Client: The target is an ATP-cone domain-containing protein from Candidatus Methanofastidiosa, or possibly one domain of it: MTDVIKRDGRRERFDEEKLKASILAAAREAGVMSKRGVEDLIENVSATVIAFSRGKKEVETKTLKDMILTDLDRVEKRISEAWREFDRTKQ

The starting binder is this nanobody: QVQLVESGGGLVQAGGSLRLSCAASGFTLRKRAVAWFRRAPGKEREFVAAIVHITGRLFYTDSVKGRFTISRDHAKNTVSLQMNSLRPEDTAVYYCATHWKSTEGFYWGQGTRVTVSA

A model of the two together, with the target as the first chain:
């Protein structure tokens, strides 16, 4: 089981569904859920991060976010921009 | 009829090389993120490498960086793992996998055994 290390040092259990929900929320905020291929994009990016995290005791949240945002920036930047806005205002 | 089949495993001396192949039937791998995992005796599966179809990005666990290379062959609908400079600690059953969104999990192949002797 993998833990995520938050920016403030706090530990949480890695929650794959919470990760997908965050990306989906950003896609809905960006207004792109009806765009062809968006669901496949979200699944691909999520699956890679989930696979990367498997078998590790811990991963930093920053590492996971950077992986996802880099992929989204290349293909559908509107989602990554919305996610960065969510992340910035979450505090 | 989705199926993933790994091949290319075997016995090799430390310092040697092997090339693993993952072939898909019933779907195309080039539209999916594909990962290699391995399971050493008595341990859980761990991530080895992944390729993200949409972006072309490659990811490796730290212990294999510089030694292993993941690649894909569009014509054969396969993903390969070139393993160089093999070490005894690389001994494991190697699996390829893709995430299957309807099951919330990974769809796995049967695995191919790699044994690296000292």
């Amino acid at each position: 089981m993998t833990d995520v290390i938050k920016r403030d040092g706090r530990r949480e259990r890695f929650d794959e569904e919470k990760l997908k929900a965050s990306i989906l929320a950003a896609a809905r905020e960006a207004g792109v859920m009806s765009k062809r291929g968006v669901e496949d994009l979200i699944e691909n990016v999520s699956a890679t991060v989930i696979a990367f995290s498997r078998g590790k005791k811990e991963v930093e949240t920053k590492t996971l976010k950077d992986m996802i945002l880099t992929d989204l920036d290349r293909v559908e930047k509107r989602i990554s921009e919305a996610w960065r806005e969510f992340d910035r205002t979450k505090q | 009829q989705v199926q993933l089949v790994e091949s290319g495993g075997g016995l090799v001396q430390a310092g040697g090389s092997l090339r693993l192949s993952c072939a898909a039937s019933g779907f195309t791998l080039r539209k999916r993120a594909v990962a290699w995992f391995r399971r050493a005796p008595g341990k859980e599966r761990e991530f080895v490498a992944a390729i993200v179809h949409i972006t072309g990005r490659l990811f490796y666990t730290d212990s294999v960086k510089g030694r292993f290379t993941i690649s894909r062959d569009h014509a054969k609908n396969t993903v390969s793992l070139q393993m160089n400079s093999l070490r005894p600690e690389d001994t494991a059953v190697y699996y390829c996998a893709t995430h299957w969104k309807s099951t919330e999990g990974f769809y796995w192949g049967q695995g191919t055994r790699v044994t690296v002797s000292a």

Where do they meet?

Consultant: On a mostly helical face of the target. With each chain numbered sequentially, rather than by an antibody scheme, CDR1 meets target N44, CDR2 spreads from target L41 and T48 to D71 and R74, and CDR3 lies along target E43, A47 and I50. Framework residues cover target A51, F52 and the loop residue R54. Every structure and effect on binding here is computed, not measured.

Client: What does trial 1, V52N in CDR2, do?

Consultant: It is predicted to strengthen binding and becomes the running best. Valine rests against target T48, whereas asparagine lies against target N44. A small amide may suit these polar surroundings better.

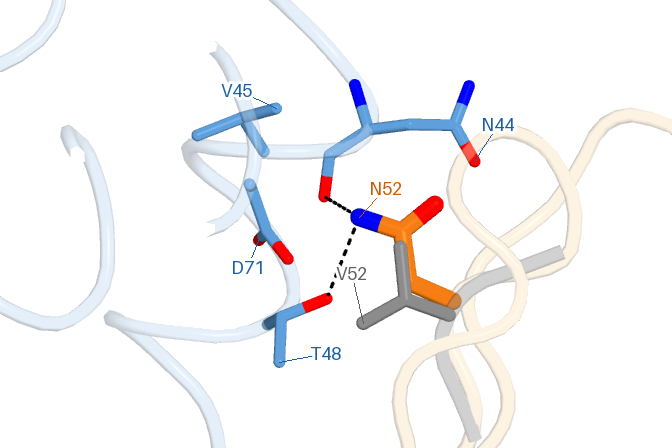
V52N with target N44, V45, T48 and D71, showing the old side chain in gray, the new in orange and the target's residues in blue. These views use one predicted model apiece and draw its polar contacts as dashes; a bond that most other predictions lack is treated as absent in the text.

Client: And trial 2, W100K in CDR3?

Consultant: Predicted affinity rises, so the edit is kept. Tryptophan has no stable partner, and lysine only grazes target E43. However, binder K101 gains a salt bridge to target D40, and binder W108 reaches target R54. The benefit may come from the loop settling differently beside an acidic patch, although binder E104 also approaches the like-charged target E17.

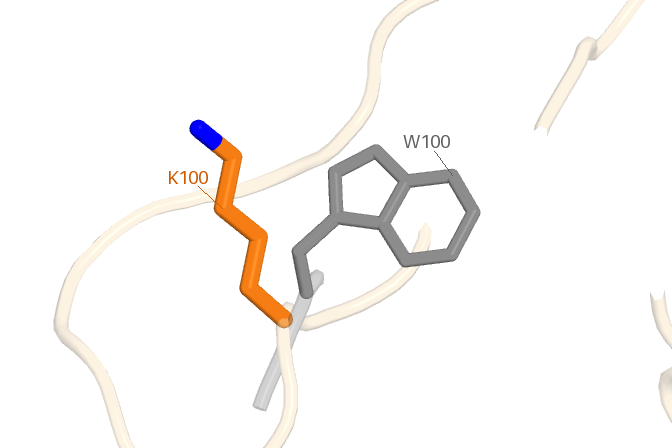
W100K, with no target residue near enough to draw.

Client: Trial 3 is F59L in CDR2.

Consultant: That is predicted to weaken binding. Both side chains touch target T48 and M67, but binder N52 and T55 lose their hydrogen bonds to target D71. The larger ring may hold CDR2 in position for those bonds.

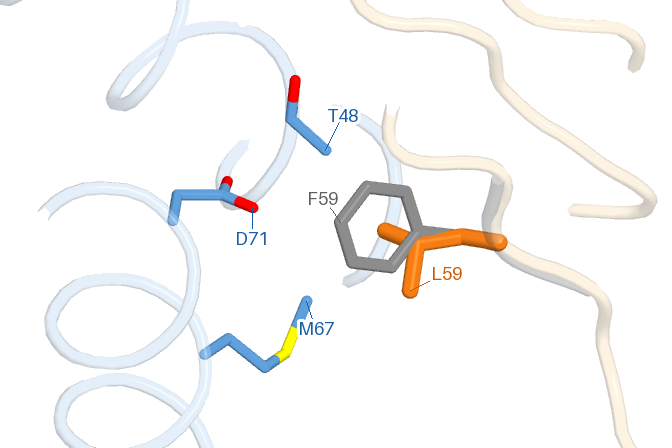
F59L with target T48, M67 and D71.

Client: What about N52K in trial 4?

Consultant: Predicted affinity falls sharply. In the running best, asparagine hydrogen-bonds to target N44 and D71. The lysine variant cannot be placed reliably, so its contacts are unknown, though a long side chain may simply not fit.

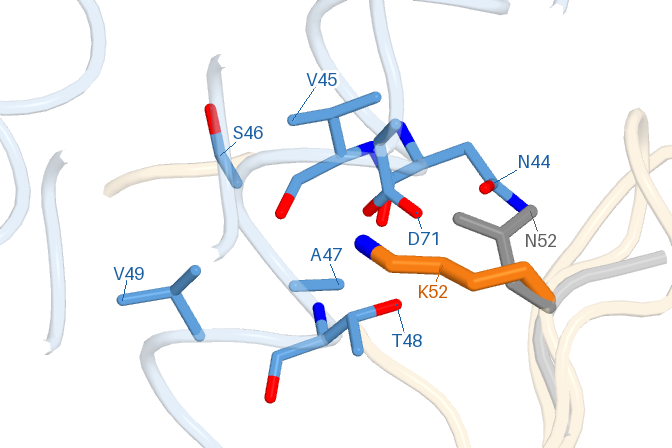
N52K laid onto the earlier design's pose, with target N44, T48, D71 and their neighbours.

Client: Trial 5 makes A33Y in CDR1.

Consultant: It is predicted to weaken binding greatly. Alanine just brushes target N44, A47 and T48, while tyrosine presses on target A47, T48 and A51. Despite the added contact, the ring probably needs more room than this close approach allows.

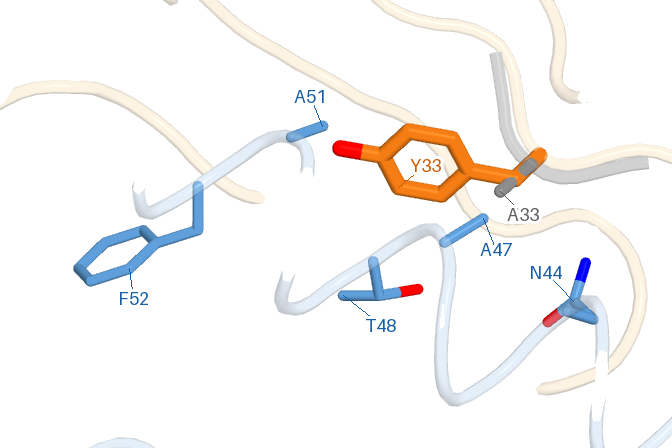
A33Y with target N44, A47, T48, A51 and F52.

Client: How does trial 6, R57H in CDR2, fare?

Consultant: Predicted affinity drops. Arginine forms a salt bridge with target D71 and a hydrogen bond to the backbone of target M67. Histidine hydrogen-bonds to that aspartate but gives up both arginine interactions, which may outweigh removing a positive charge near target R74.

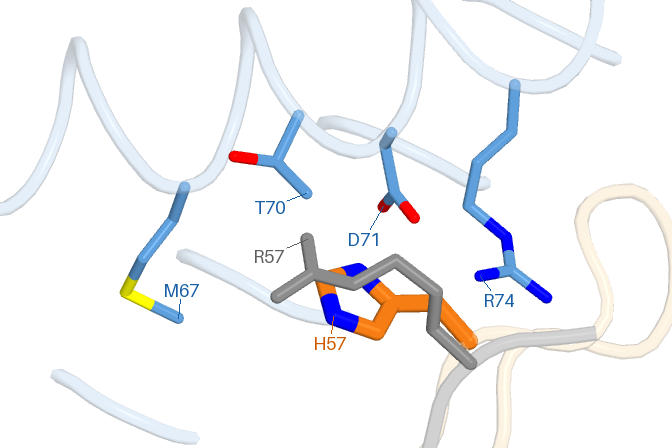
R57H with target M67, T70, D71 and R74.

Client: And H53Y, also in CDR2, for trial 7?

Consultant: This edit is predicted to weaken binding. Either ring only skims target N44, and the contacts offer no clear explanation.

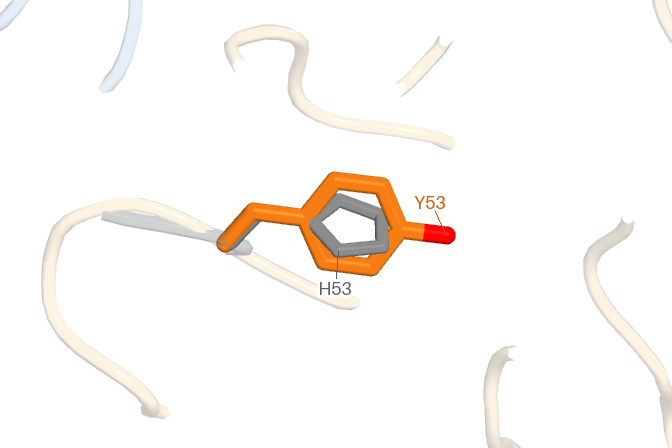
H53Y, with no target residue near enough to draw.

Client: Trial 8 is T55A in the same loop.

Consultant: Predicted affinity falls. Alanine keeps the backbone hydrogen bond to target R74, but loses threonine's hydrogen bond to target D71 and its contact with target V75. Both the hydroxyl and the side chain's bulk may matter.

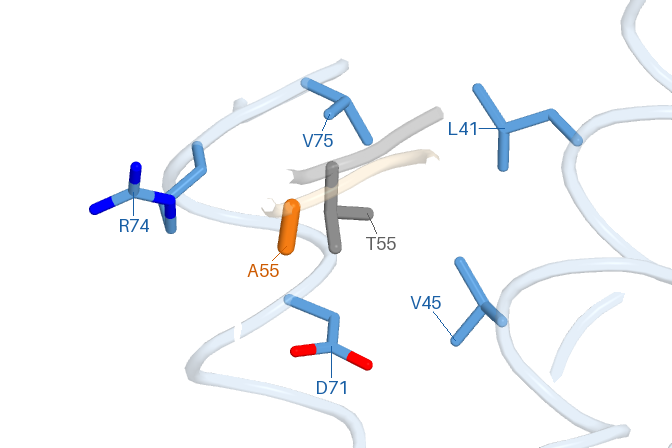
T55A with target L41, V45, D71, R74 and V75.

Client: What of its neighbour, I54L, in trial 9?

Consultant: The swap is predicted to weaken binding. Leucine still touches target L41 and N44, trading target D40 for V75, while binder N52 loses its hydrogen bond to target N44. Different branching may nudge the rest of CDR2.

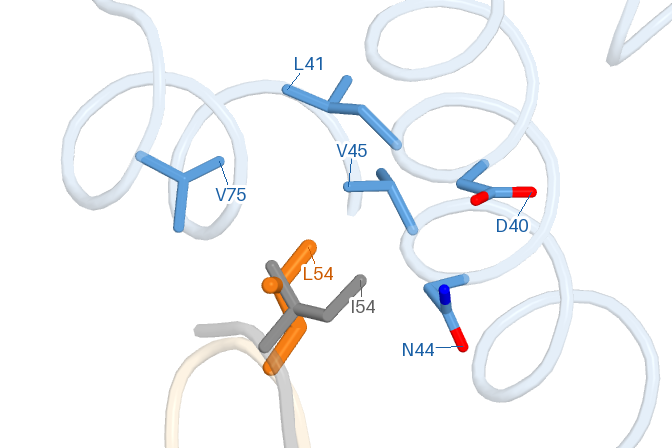
I54L with target D40, L41, N44, V45 and V75.

Client: Trial 10 makes E104T in CDR3.

Consultant: Predicted affinity rises greatly, and the edit joins V52N and W100K in the running best. Glutamate sits near two other acids, target E16 and E17. Threonine nestles against both and target I50, and its backbone hydrogen-bonds to target R54. Binder S102 also gains a backbone hydrogen bond to target E43. Removing the repulsion probably lets the loop settle onto this acidic surface.

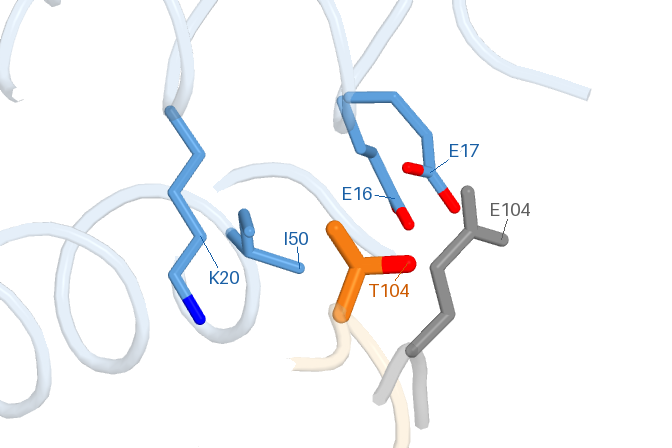
E104T with target E16, E17, K20 and I50.

Client: And trial 11, T55G?

Consultant: It is predicted to weaken binding. Threonine leans on target D71 and makes a backbone hydrogen bond to target R74, which glycine hardly reaches. As with alanine, a smaller residue seems to leave this spot underfilled.

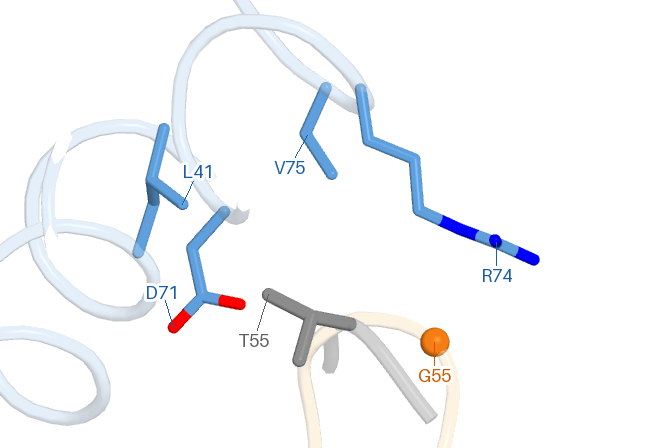
T55G with target L41, D71, R74 and V75.

Client: What happens with S102V in CDR3, trial 12?

Consultant: Predicted affinity declines. The backbone hydrogen bond at this position switches from target E43 to target K20, and binder T103 loses its own bond to that lysine. A branched, nonpolar residue may rearrange the loop unfavorably among these charged neighbours.

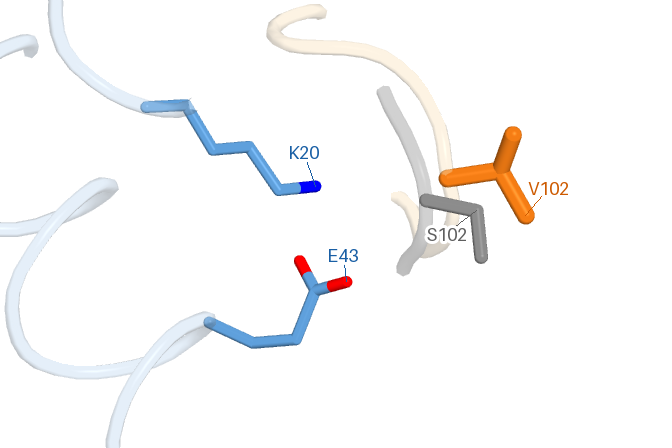
S102V with target K20 and E43.

Client: Trial 13 repeats A33Y on the current running best.

Consultant: Again predicted affinity falls steeply. Tyrosine exchanges alanine's contact with target N44 for target A47, T48 and A51, and binder K31 loses its backbone hydrogen bond to target N44. Crowding would explain the result in both backgrounds.

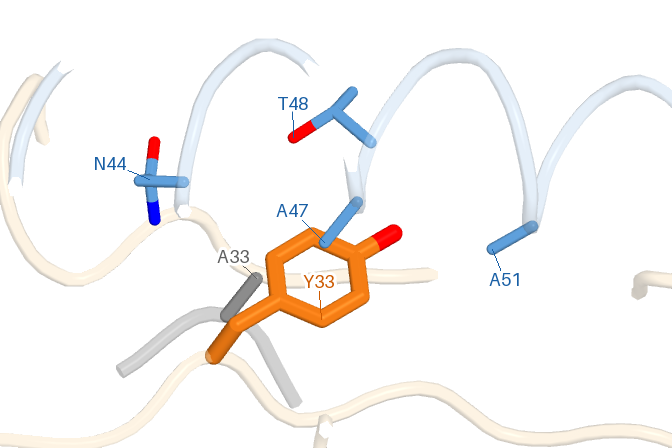
A33Y with target N44, A47, T48 and A51.

Client: How about R57N in trial 14?

Consultant: Predicted affinity is about level, and arginine stays. The salt bridge to target D71 goes, but asparagine hydrogen-bonds to target D71, R74 and the backbone of T70. Those bonds, with less repulsion from target R74, may compensate.

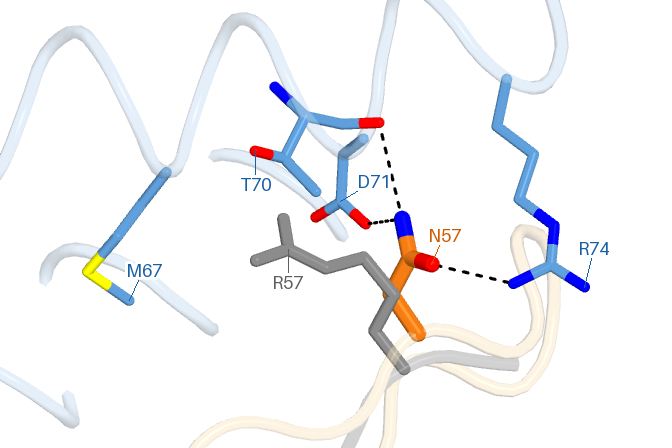
R57N with target M67, T70, D71 and R74.

Client: Trial 15 is H99Q in CDR3.

Consultant: That is predicted to weaken binding. Histidine lies against target E43 and A47, and glutamine retains only the latter. Binder K101 also loses its salt bridge to target D40, and binder S102 its bond to target E43, suggesting that the ring helps organize the loop.

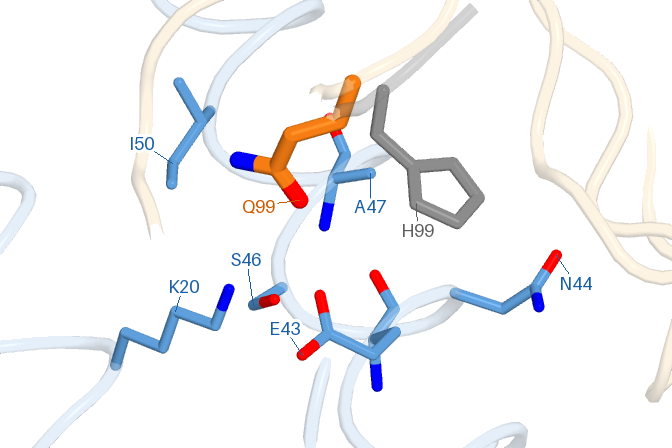
H99Q with target K20, E43, N44, S46, A47 and I50.

Client: And H53G in trial 16?

Consultant: Predicted affinity rises, making this the running best. Histidine scarcely touches target N44, whereas glycine's backbone hydrogen-bonds to it. Given the tyrosine result too, a ring here seems less useful than a backbone free to approach the helix.

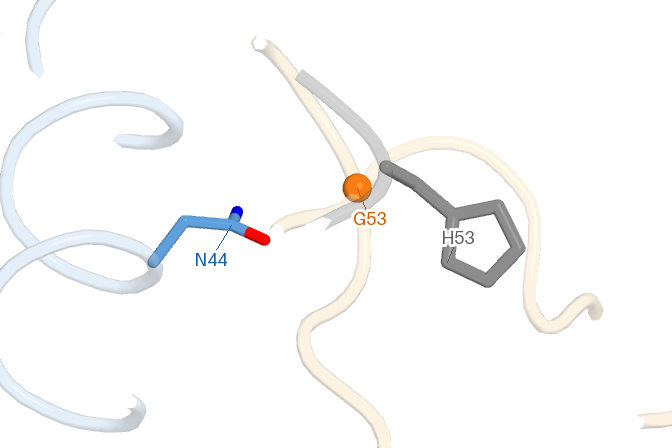
H53G with target N44.

Client: Trial 17 applies R57H to that design.

Consultant: This time predicted affinity is essentially unchanged, and the edit is not kept. Histidine again replaces the salt bridge to target D71 with a hydrogen bond. The contacts do not show why that trade costs less here than in trial 6.

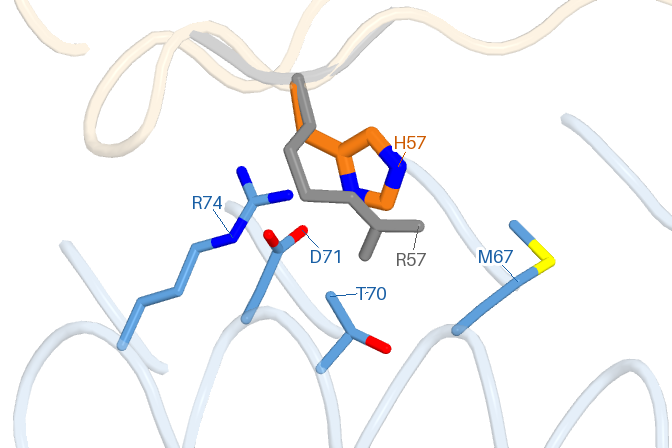
R57H with target M67, T70, D71 and R74.

Client: What about R57Y in trial 18?

Consultant: Tyrosine is predicted to weaken binding. It lies against target T70, D71 and R74 and hydrogen-bonds to the last. Unlike arginine, asparagine or histidine, it makes no polar bond to target D71, which may be part of the cost.

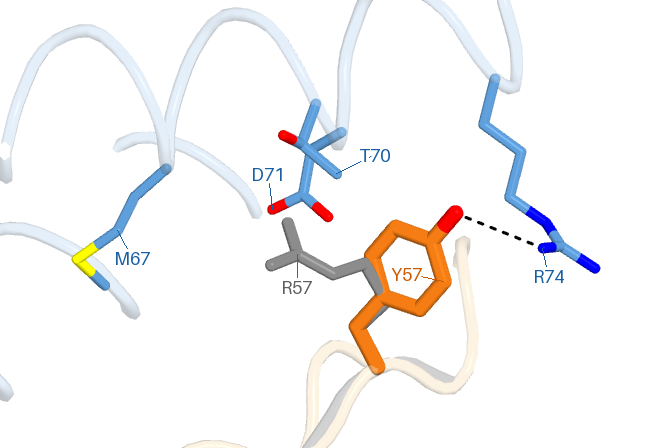
R57Y with target M67, T70, D71 and R74.

Client: And trial 19, H99R?

Consultant: Predicted affinity falls a long way. Arginine keeps histidine's contact with target A47, reaches target I50 and forms a salt bridge with target E16. Yet binder N52 stops resting on target N44, and binder S102 loses its bond to target E43. Accommodating the long side chain may disturb more than the salt bridge repays.

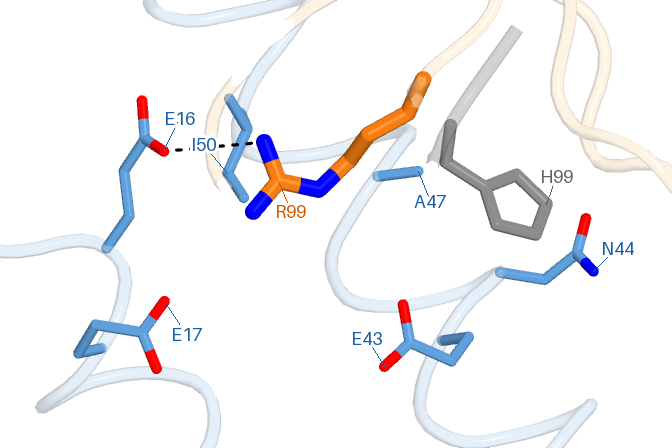
H99R with target E16, E17, E43, N44, A47 and I50.

Client: Which design is best overall?

Consultant: The one carrying V52N, H53G, W100K and E104T. Its interface is modelled with confidence, and its predicted affinity is far above the start's. Its sequence is: QVQLVESGGGLVQAGGSLRLSCAASGFTLRKRAVAWFRRAPGKEREFVAAINGITGRLFYTDSVKGRFTISRDHAKNTVSLQMNSLRPEDTAVYYCATHKKSTTGFYWGQGTRVTVSA

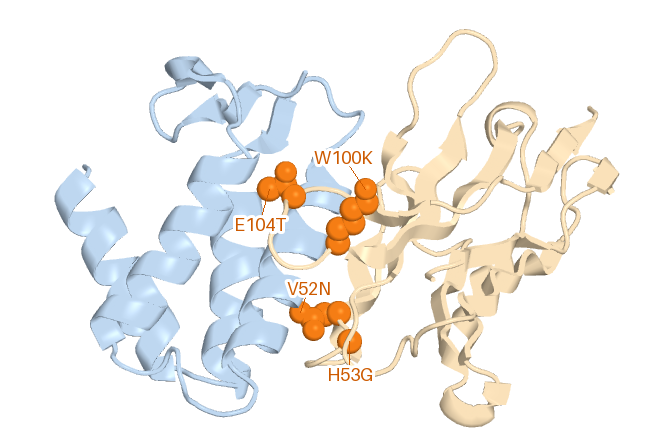
The final complex, with the target in pale blue, the binder in pale orange and the side chains that differ from the start as orange spheres.

Client: So what does this target want from a binder?

Consultant: The predictions favor a close approach to target N44, which hydrogen-bonds to the backbone of binder K31, A33 and G53. That means keeping binder positions 33 and 53 small. Around target D71, they favor polar partners in binder N52, T55 and R57, although asparagine or histidine can match that arginine in some backgrounds. Binder I54 and F59 supply nearby packing, each better than leucine, while binder F37, F47 and F106, never varied here, cover the area around target A51.

In CDR3, the predictions favor respecting the target's acidic surface, with neutral threonine at binder position 104 and lysine at 100, while binder K101 pairs with target D40. Binder H99 and S102 are best retained. Above all, they argue against an acid facing target E16 and E17, a bulky ring at binder position 33, and long, positively charged side chains at binder positions 52 and 99.